Q: What surface does this 66-residue minibinder cover on its target, a bacterial DUF695 domain-containing protein?

Target: MKLPPCSPENSILEGDLELAVLQKTLDKLKVMETPVGFYVVVLLKWAEGKEWYLTTRRDRNMPKVFKDLKRMNDHLREAYPTDSFELFRNQELPPRPKSAKPAQSSKAKPARTARKTKKGGEH

Starting binder: SRRLDRQIQRIFRQIRRAIPPEGMQDLREMMQNFRGMRPNMTDQDKRAFKRYAKKQLAEARAKAAQ

This is the structural model for those sequences.
């Protein structure tokens, strides 16, 4: 069965996923193993079964791909601490939408800024 | 649509009135999550979120009545 194309309409950014975890609206986190790496799909409690691809602001038409499982798990543990995830093997990357343009973004700064949390403390 | 956005925001205000102060951070986070996802939500997504928000409102009102 064909996967739905990855597009902004079914993409979730890391910041929004962090909020979903904090709000306890993350229902399920799925890790999809492909020949070229791993990507993340989430289910949100309010979205009535819709699957959302974890993407970056740089390219909302392709899931964020992790090259190895350990790096991915370390990233997930730190950024979106959940108790578990499901791993699915023999998966494929979703297609781009037919009309989507290739990724073009000057913002290629990934994880160093994505972990900012609410700043507490005094001044 | 803008109508759905306004309806969801109205539900947020109703929840705010129904919850005690210790629930305000959870409400704020839900509002922030909606704001972050809203630009890419379809109308179908917004209707799903509205249903979810109405459930949260009903639960808040039921808890306040205990």

A: It covers a target helix running from D16 to Q23, a hydrophobic patch of I12, L44, W46 and W52, and loops carrying P8, E9, E48 and K50. The binder meets them with helices 2 and 3 and the loop between. All structures and outcomes here are computed predictions, not measurements.

Q: Each candidate is built on and compared with the template, the best design so far. What affinity change is expected from E29Y, Q32T and N33H?

A: A large predicted increase, and this becomes the template. All three sit in helix 2. Y29 keeps the glutamate's contact with target Q23 and adds L22, while T32 settles against target L19, which the glutamine only grazed. H33 retains the hydrogen bond to the target's D16 backbone, lies against D16, L19 and A20, and adds a hydrogen bond to W46. Binder Y52 also trades contact with target T25 for a hydrogen bond to Q23. Fuller coverage of the target helix probably helps, but no single edit can take the credit.

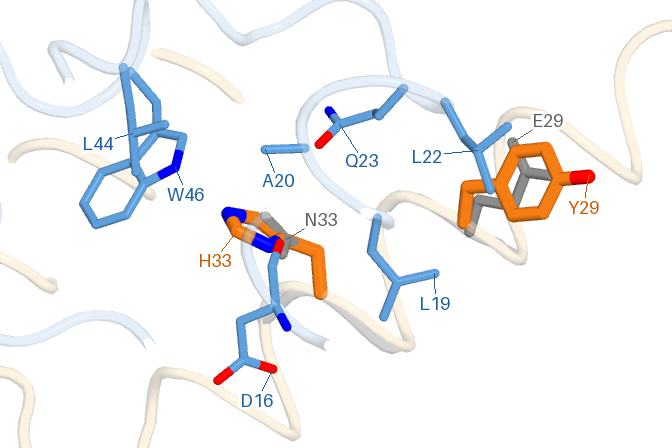
N33H and E29Y near target D16, L19, L22, Q23 and W46, with old side chains gray, new ones orange and target residues blue. Here and below, any dashes link polar atoms that lie close in one sampled model; the text counts only contacts that most of the models share.

Q: Does the binder bind better with M37K, A48I and R51Y?

A: No, it is predicted to bind far worse, and no reliable pose emerges. In the template, M37 in helix 2 nestles among target I12, D16, W46 and W52. In helix 3, A48 touches target E48, and R51 forms a salt bridge with it. Placing a charge in a greasy patch and removing that bridge could both hurt.

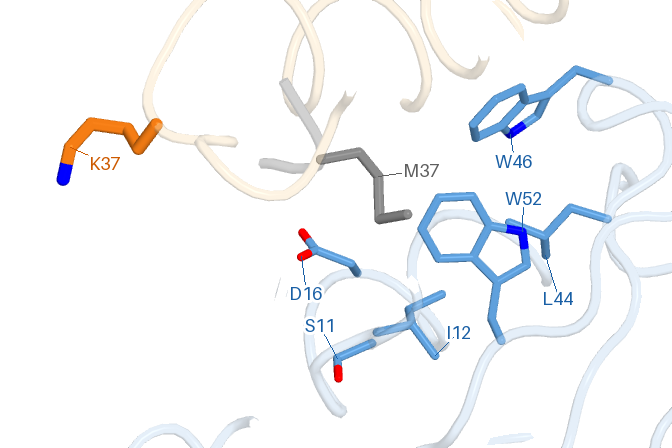
M37K laid onto the template's pose, near target I12, D16, W46 and W52.

Q: Is N40K a gain, a loss or neutral for binding?

A: A predicted loss. This loop residue leaves target P8 to form a salt bridge with D16. Meanwhile, binder Y29, M30 and T32 lose their respective contacts with target L22, Q23 and L19, though new ones form around Q23 and K24. The bridge may come at the cost of how helix 2 sits.

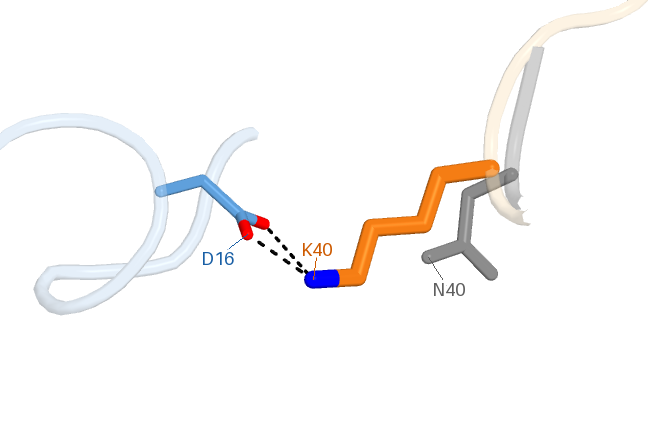
N40K beside target D16, with the old binder laid onto the new pose.

Q: Any binding penalty from D45F?

A: Yes, a large predicted penalty, leaving the binder without a dependable placement. D45 in helix 3 rests against target K50 and W52 and pairs with the lysine's charge. Phenylalanine cannot replace that salt bridge, which probably contributes.

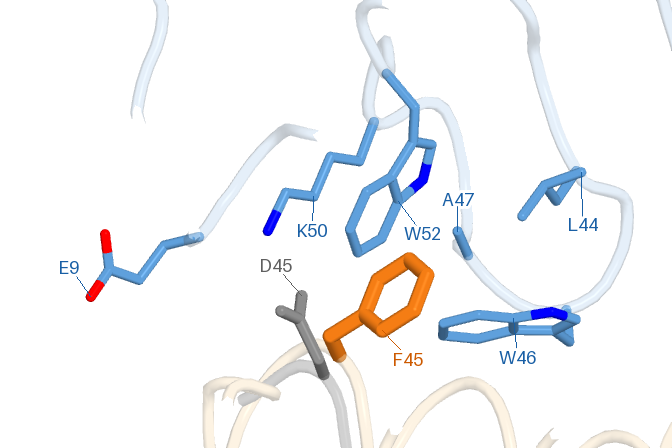
D45F laid onto the template's pose, near target W46, K50 and W52.

Q: What happens to binding with H33Y?

A: It is predicted to go down. Tyrosine still hydrogen-bonds to target W46 and reaches T25, but gives up the bond to the D16 backbone. Binder M37 also loses target W46, and binder Y52 its bond to target Q23. Histidine's compact ring, with two nitrogens, seems better suited to linking both partners.

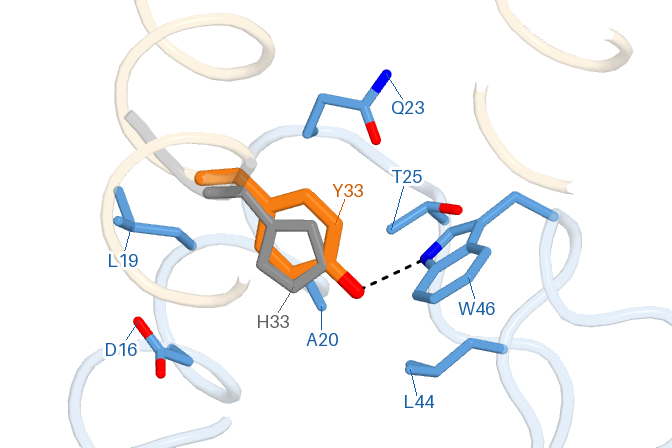
H33Y among target D16, L19, A20, T25 and W46.

Q: How would N40W, M41F and Y52M change engagement with the target?

A: They greatly weaken predicted engagement. In the binder's loop, W40 keeps target P8 and adds R60, while F41 keeps target W46 and adds W52. In helix 3, M52 retains target W46 but lacks the tyrosine's contact with K45 and bond to Q23. Binder H33 also loses its hydrogen bonds. The extra aromatic contact apparently cannot offset these losses.

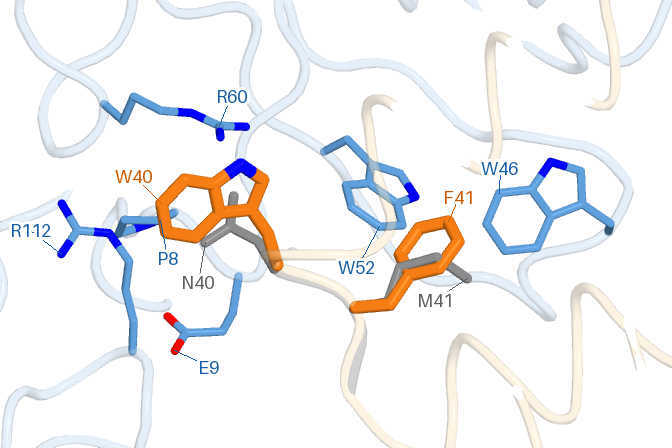
N40W and M41F near target P8, W46, W52 and R60, with the old binder laid onto the new pose.

Q: What is the expected affinity change for M37A?

A: A predicted decrease. Alanine keeps none of methionine's contacts with target I12, D16, W46 and W52. The pose shifts, and helix 2 loses some packing against target L19, L22 and Q23. This suggests that the long, flexible side chain helps seat the binder.

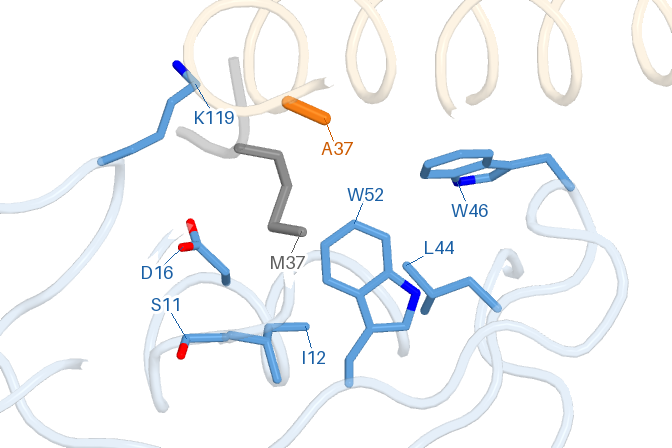
M37A near target I12, D16, L44, W46 and W52.

Q: Is binding better with D45L, R51K and Y52E?

A: No, the prediction is far worse, with no trustworthy pose. These helix 3 edits remove the acid that pairs with target K50, alter the partner of target E48, and put a negative charge where a ring lay against target K45 and W46. Their separate effects are unknown.

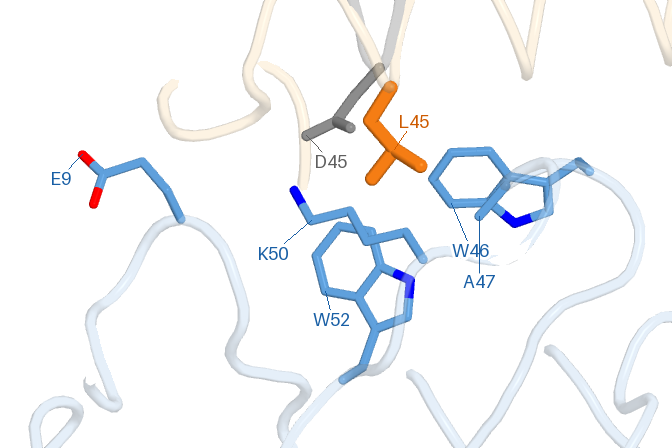
D45L laid onto the template's pose, near target W46, K50 and W52.

Q: Would you label D26N a gain, a loss or neutral?

A: A predicted gain in binding, and it joins E29Y, Q32T and N33H in the template. The aspartate in helix 2 only brushes target Q23, whereas asparagine hydrogen-bonds to its backbone. Binder Y52 also gains a bond to target T25. An amide can donate a hydrogen bond where a carboxylate cannot, which may explain the preference.

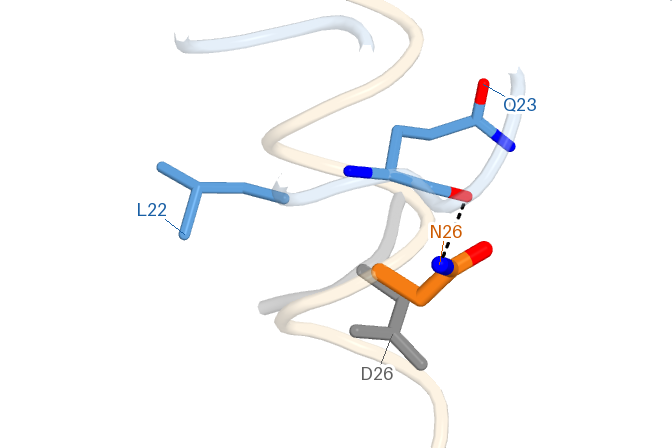
D26N beside target L22 and Q23.

Q: Any binding penalty from N40L, A48L and F49Y?

A: Yes, a large one is predicted. In this template, N40 hydrogen-bonds to target R60, whereas leucine merely touches P8 and R60. L48 adds target A47 to its E48 contact, and Y49 stays on target W46 as the phenylalanine did. Binder N26 and Y52 lose their bonds to the target's Q23 backbone and T25, respectively. Lost polar contacts may outweigh the added packing.

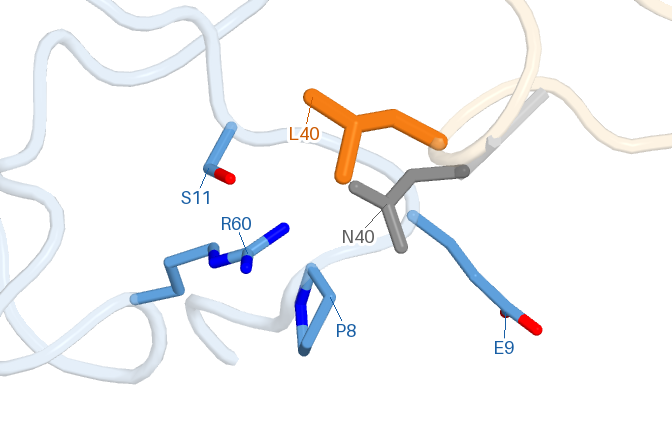
N40L near target P8, E9, S11 and R60.

Q: What happens to binding with Y29Q, D45L and F49N?

A: It is expected to fall sharply, and the pose is too uncertain to describe. The candidate gives up the ring against target L22 and Q23, the salt bridge to K50 and the ring against W46. Any of these could matter.

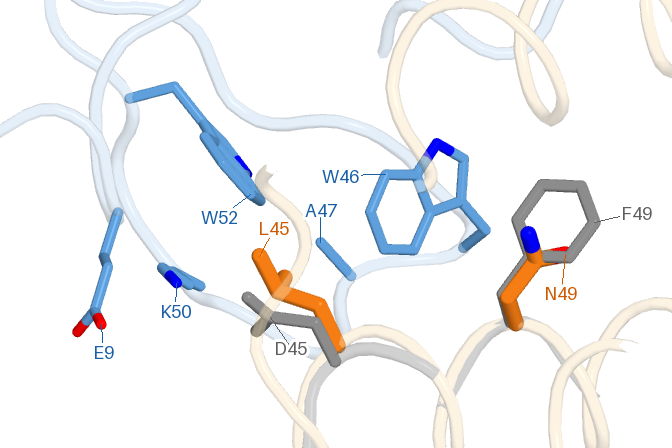
D45L and F49N laid onto the template's pose, near target W46, K50 and W52.

Q: How would A48N change engagement?

A: It leaves predicted engagement about the same, so the template keeps alanine. Either side chain touches target E48. Binder N26 gains a hydrogen bond to target Q23, while binder Y52 loses contact with target K45. Position 48 appears to have room for a small polar group.

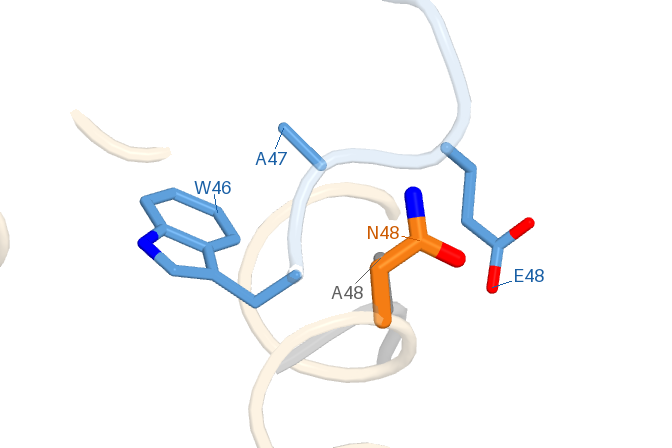
A48N beside target W46, A47 and E48.

Q: What affinity change is expected from N40L alone?

A: A large predicted decrease. Leucine is close to asparagine in size and still touches target P8, but cannot hydrogen-bond to R60. Further away, binder N26 loses its bond to the target's Q23 backbone, H33 its packing on target W46, and Y52 its bond to target T25. The same losses appear when A48L and F49Y accompany it, so N40L could account for that result too.

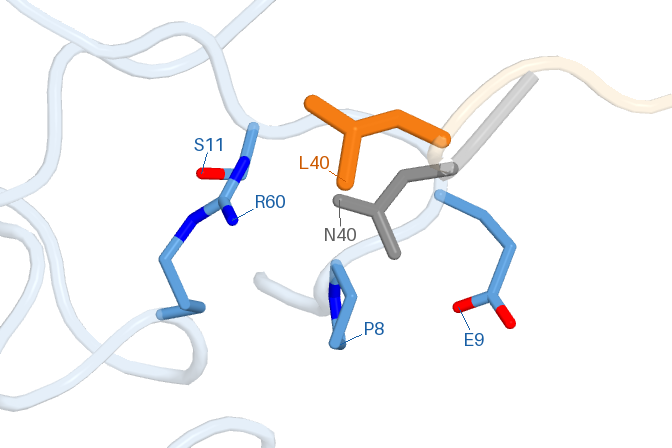
N40L beside target P8, E9, S11 and R60.

Q: Does the binder hold the target better with D45W?

A: No, predicted binding is worse. Tryptophan touches target A47 and K50 but forfeits the salt bridge and the W52 contact. Binder T42, A48 and Y52 also slip off target E9, E48 and K45, respectively. Both aromatic replacements lack the charge, a plausible shared cause. The contacts do not explain why the larger ring costs less, and the templates differ.

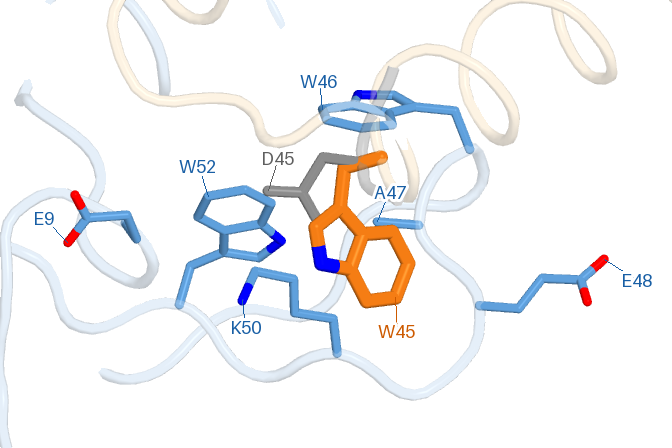
D45W near target A47, E48, K50 and W52.

Q: On the template carrying N26, is H33Y a gain, a loss or neutral?

A: A large predicted loss of binding. Tyrosine again keeps the bond to target W46, drops the one to the D16 backbone, and costs binder M37 its contact with target W46. The bonds that arrived with D26N also vanish, which may explain the steeper fall.

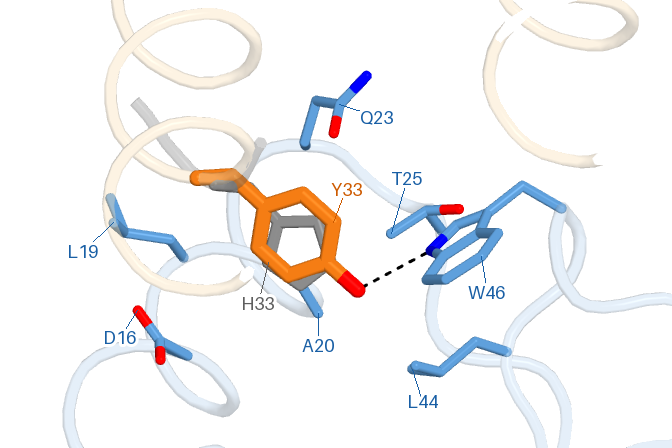
H33Y among target D16, L19, A20, Q23 and W46.

Q: Any binding penalty from N40F, F49L and Y52Q?

A: Yes, a heavy computed penalty. F40 touches target P8 and R60 without asparagine's hydrogen bond. L49 and Q52 still meet target W46, but without aromatic rings, and Q52 lacks the tyrosine's bonds to target Q23 and T25 and its contact with K45. Simply staying in contact seems insufficient.

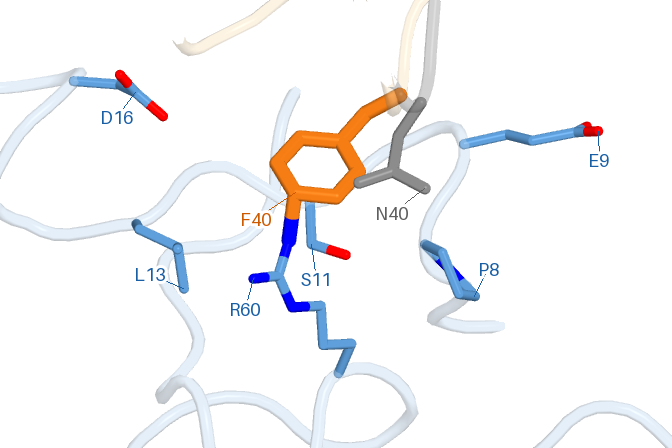
N40F near target P8, E9, D16 and R60.

Q: What happens to binding with M37F, N40R and M41W?

A: It is predicted to drop steeply. F37 trades target W46 for L44, while W41 stays on target W46. R40 forms a salt bridge with target D16 but sits close to the like charge of R60. Binder H33 loses its hold on target D16, and N26 its bond to the target's Q23 backbone. Repulsion and crowding are both plausible causes.

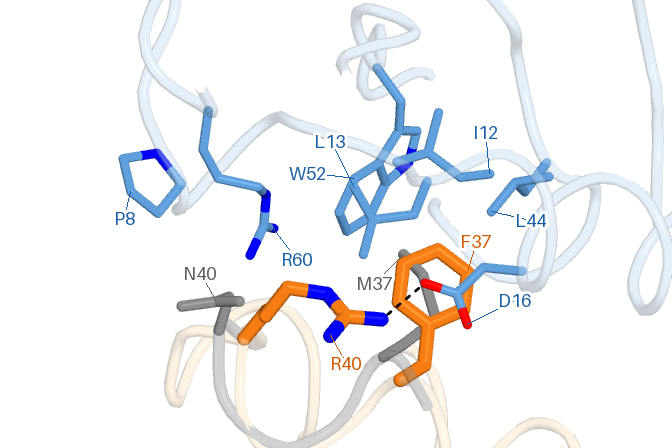
M37F and N40R near target I12, D16, L44, W52 and R60.

Q: How would R16A, R17A and R38A change engagement?

A: Predicted engagement is essentially unchanged, and the template stays. Binder positions 16 and 17 in helix 1 and 38 in helix 2 make no lasting target contact as either arginine or alanine. N26 does lose its bond to the target's Q23 backbone, a caution against resting any explanation on that bond alone.

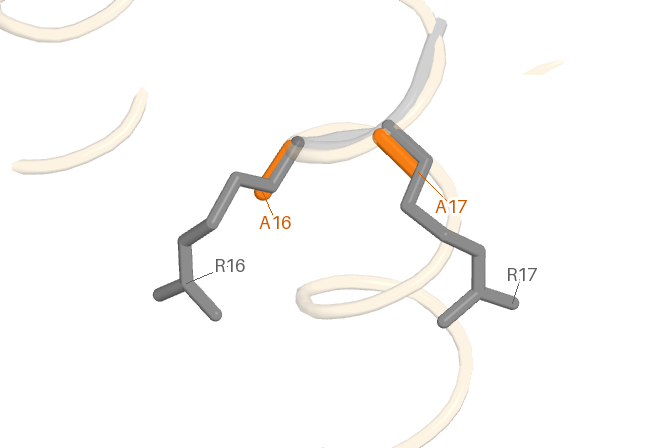
R16A and R17A, with no target residue close enough to be drawn.

Q: Which design ranks best overall?

A: The one carrying D26N, E29Y, Q32T and N33H, which has a confidently modelled interface and is predicted to bind far better than the start.

Final binder: SRRLDRQIQRIFRQIRRAIPPEGMQNLRYMMTHFRGMRPNMTDQDKRAFKRYAKKQLAEARAKAAQ

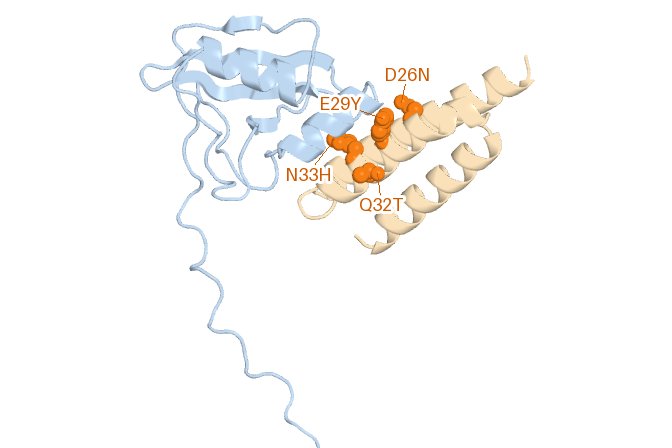
The whole final complex, with the target pale blue, the binder pale orange and side chains that differ from the start as orange spheres.

Q: What does this target want from a binder?

A: Along helix 2, the predictions favor a neutral amide at 26 beside target Q23, histidine at 33 linking target D16 and W46, and methionine at 37 reaching into the hydrophobic patch. Binder Y29 and T32 cover target L22 and L19, though neither is tested alone. In the loop they favor a small polar asparagine at 40 near target P8 and R60, and in helix 3 an aspartate at 45 facing target K50. Binder M41, F49 and Y52 around target W46, and R51 opposite target E48, look worth keeping, although the evidence comes from combined edits.

The predictions disfavor tyrosine at 33, alanine at 37, hydrophobic or positive side chains at 40, and hydrophobic replacements for the acid at 45. They tolerate asparagine at 48 and alanines at 16, 17 and 38. Overall, they favor added packing when the existing hydrogen bonds and salt bridges survive it.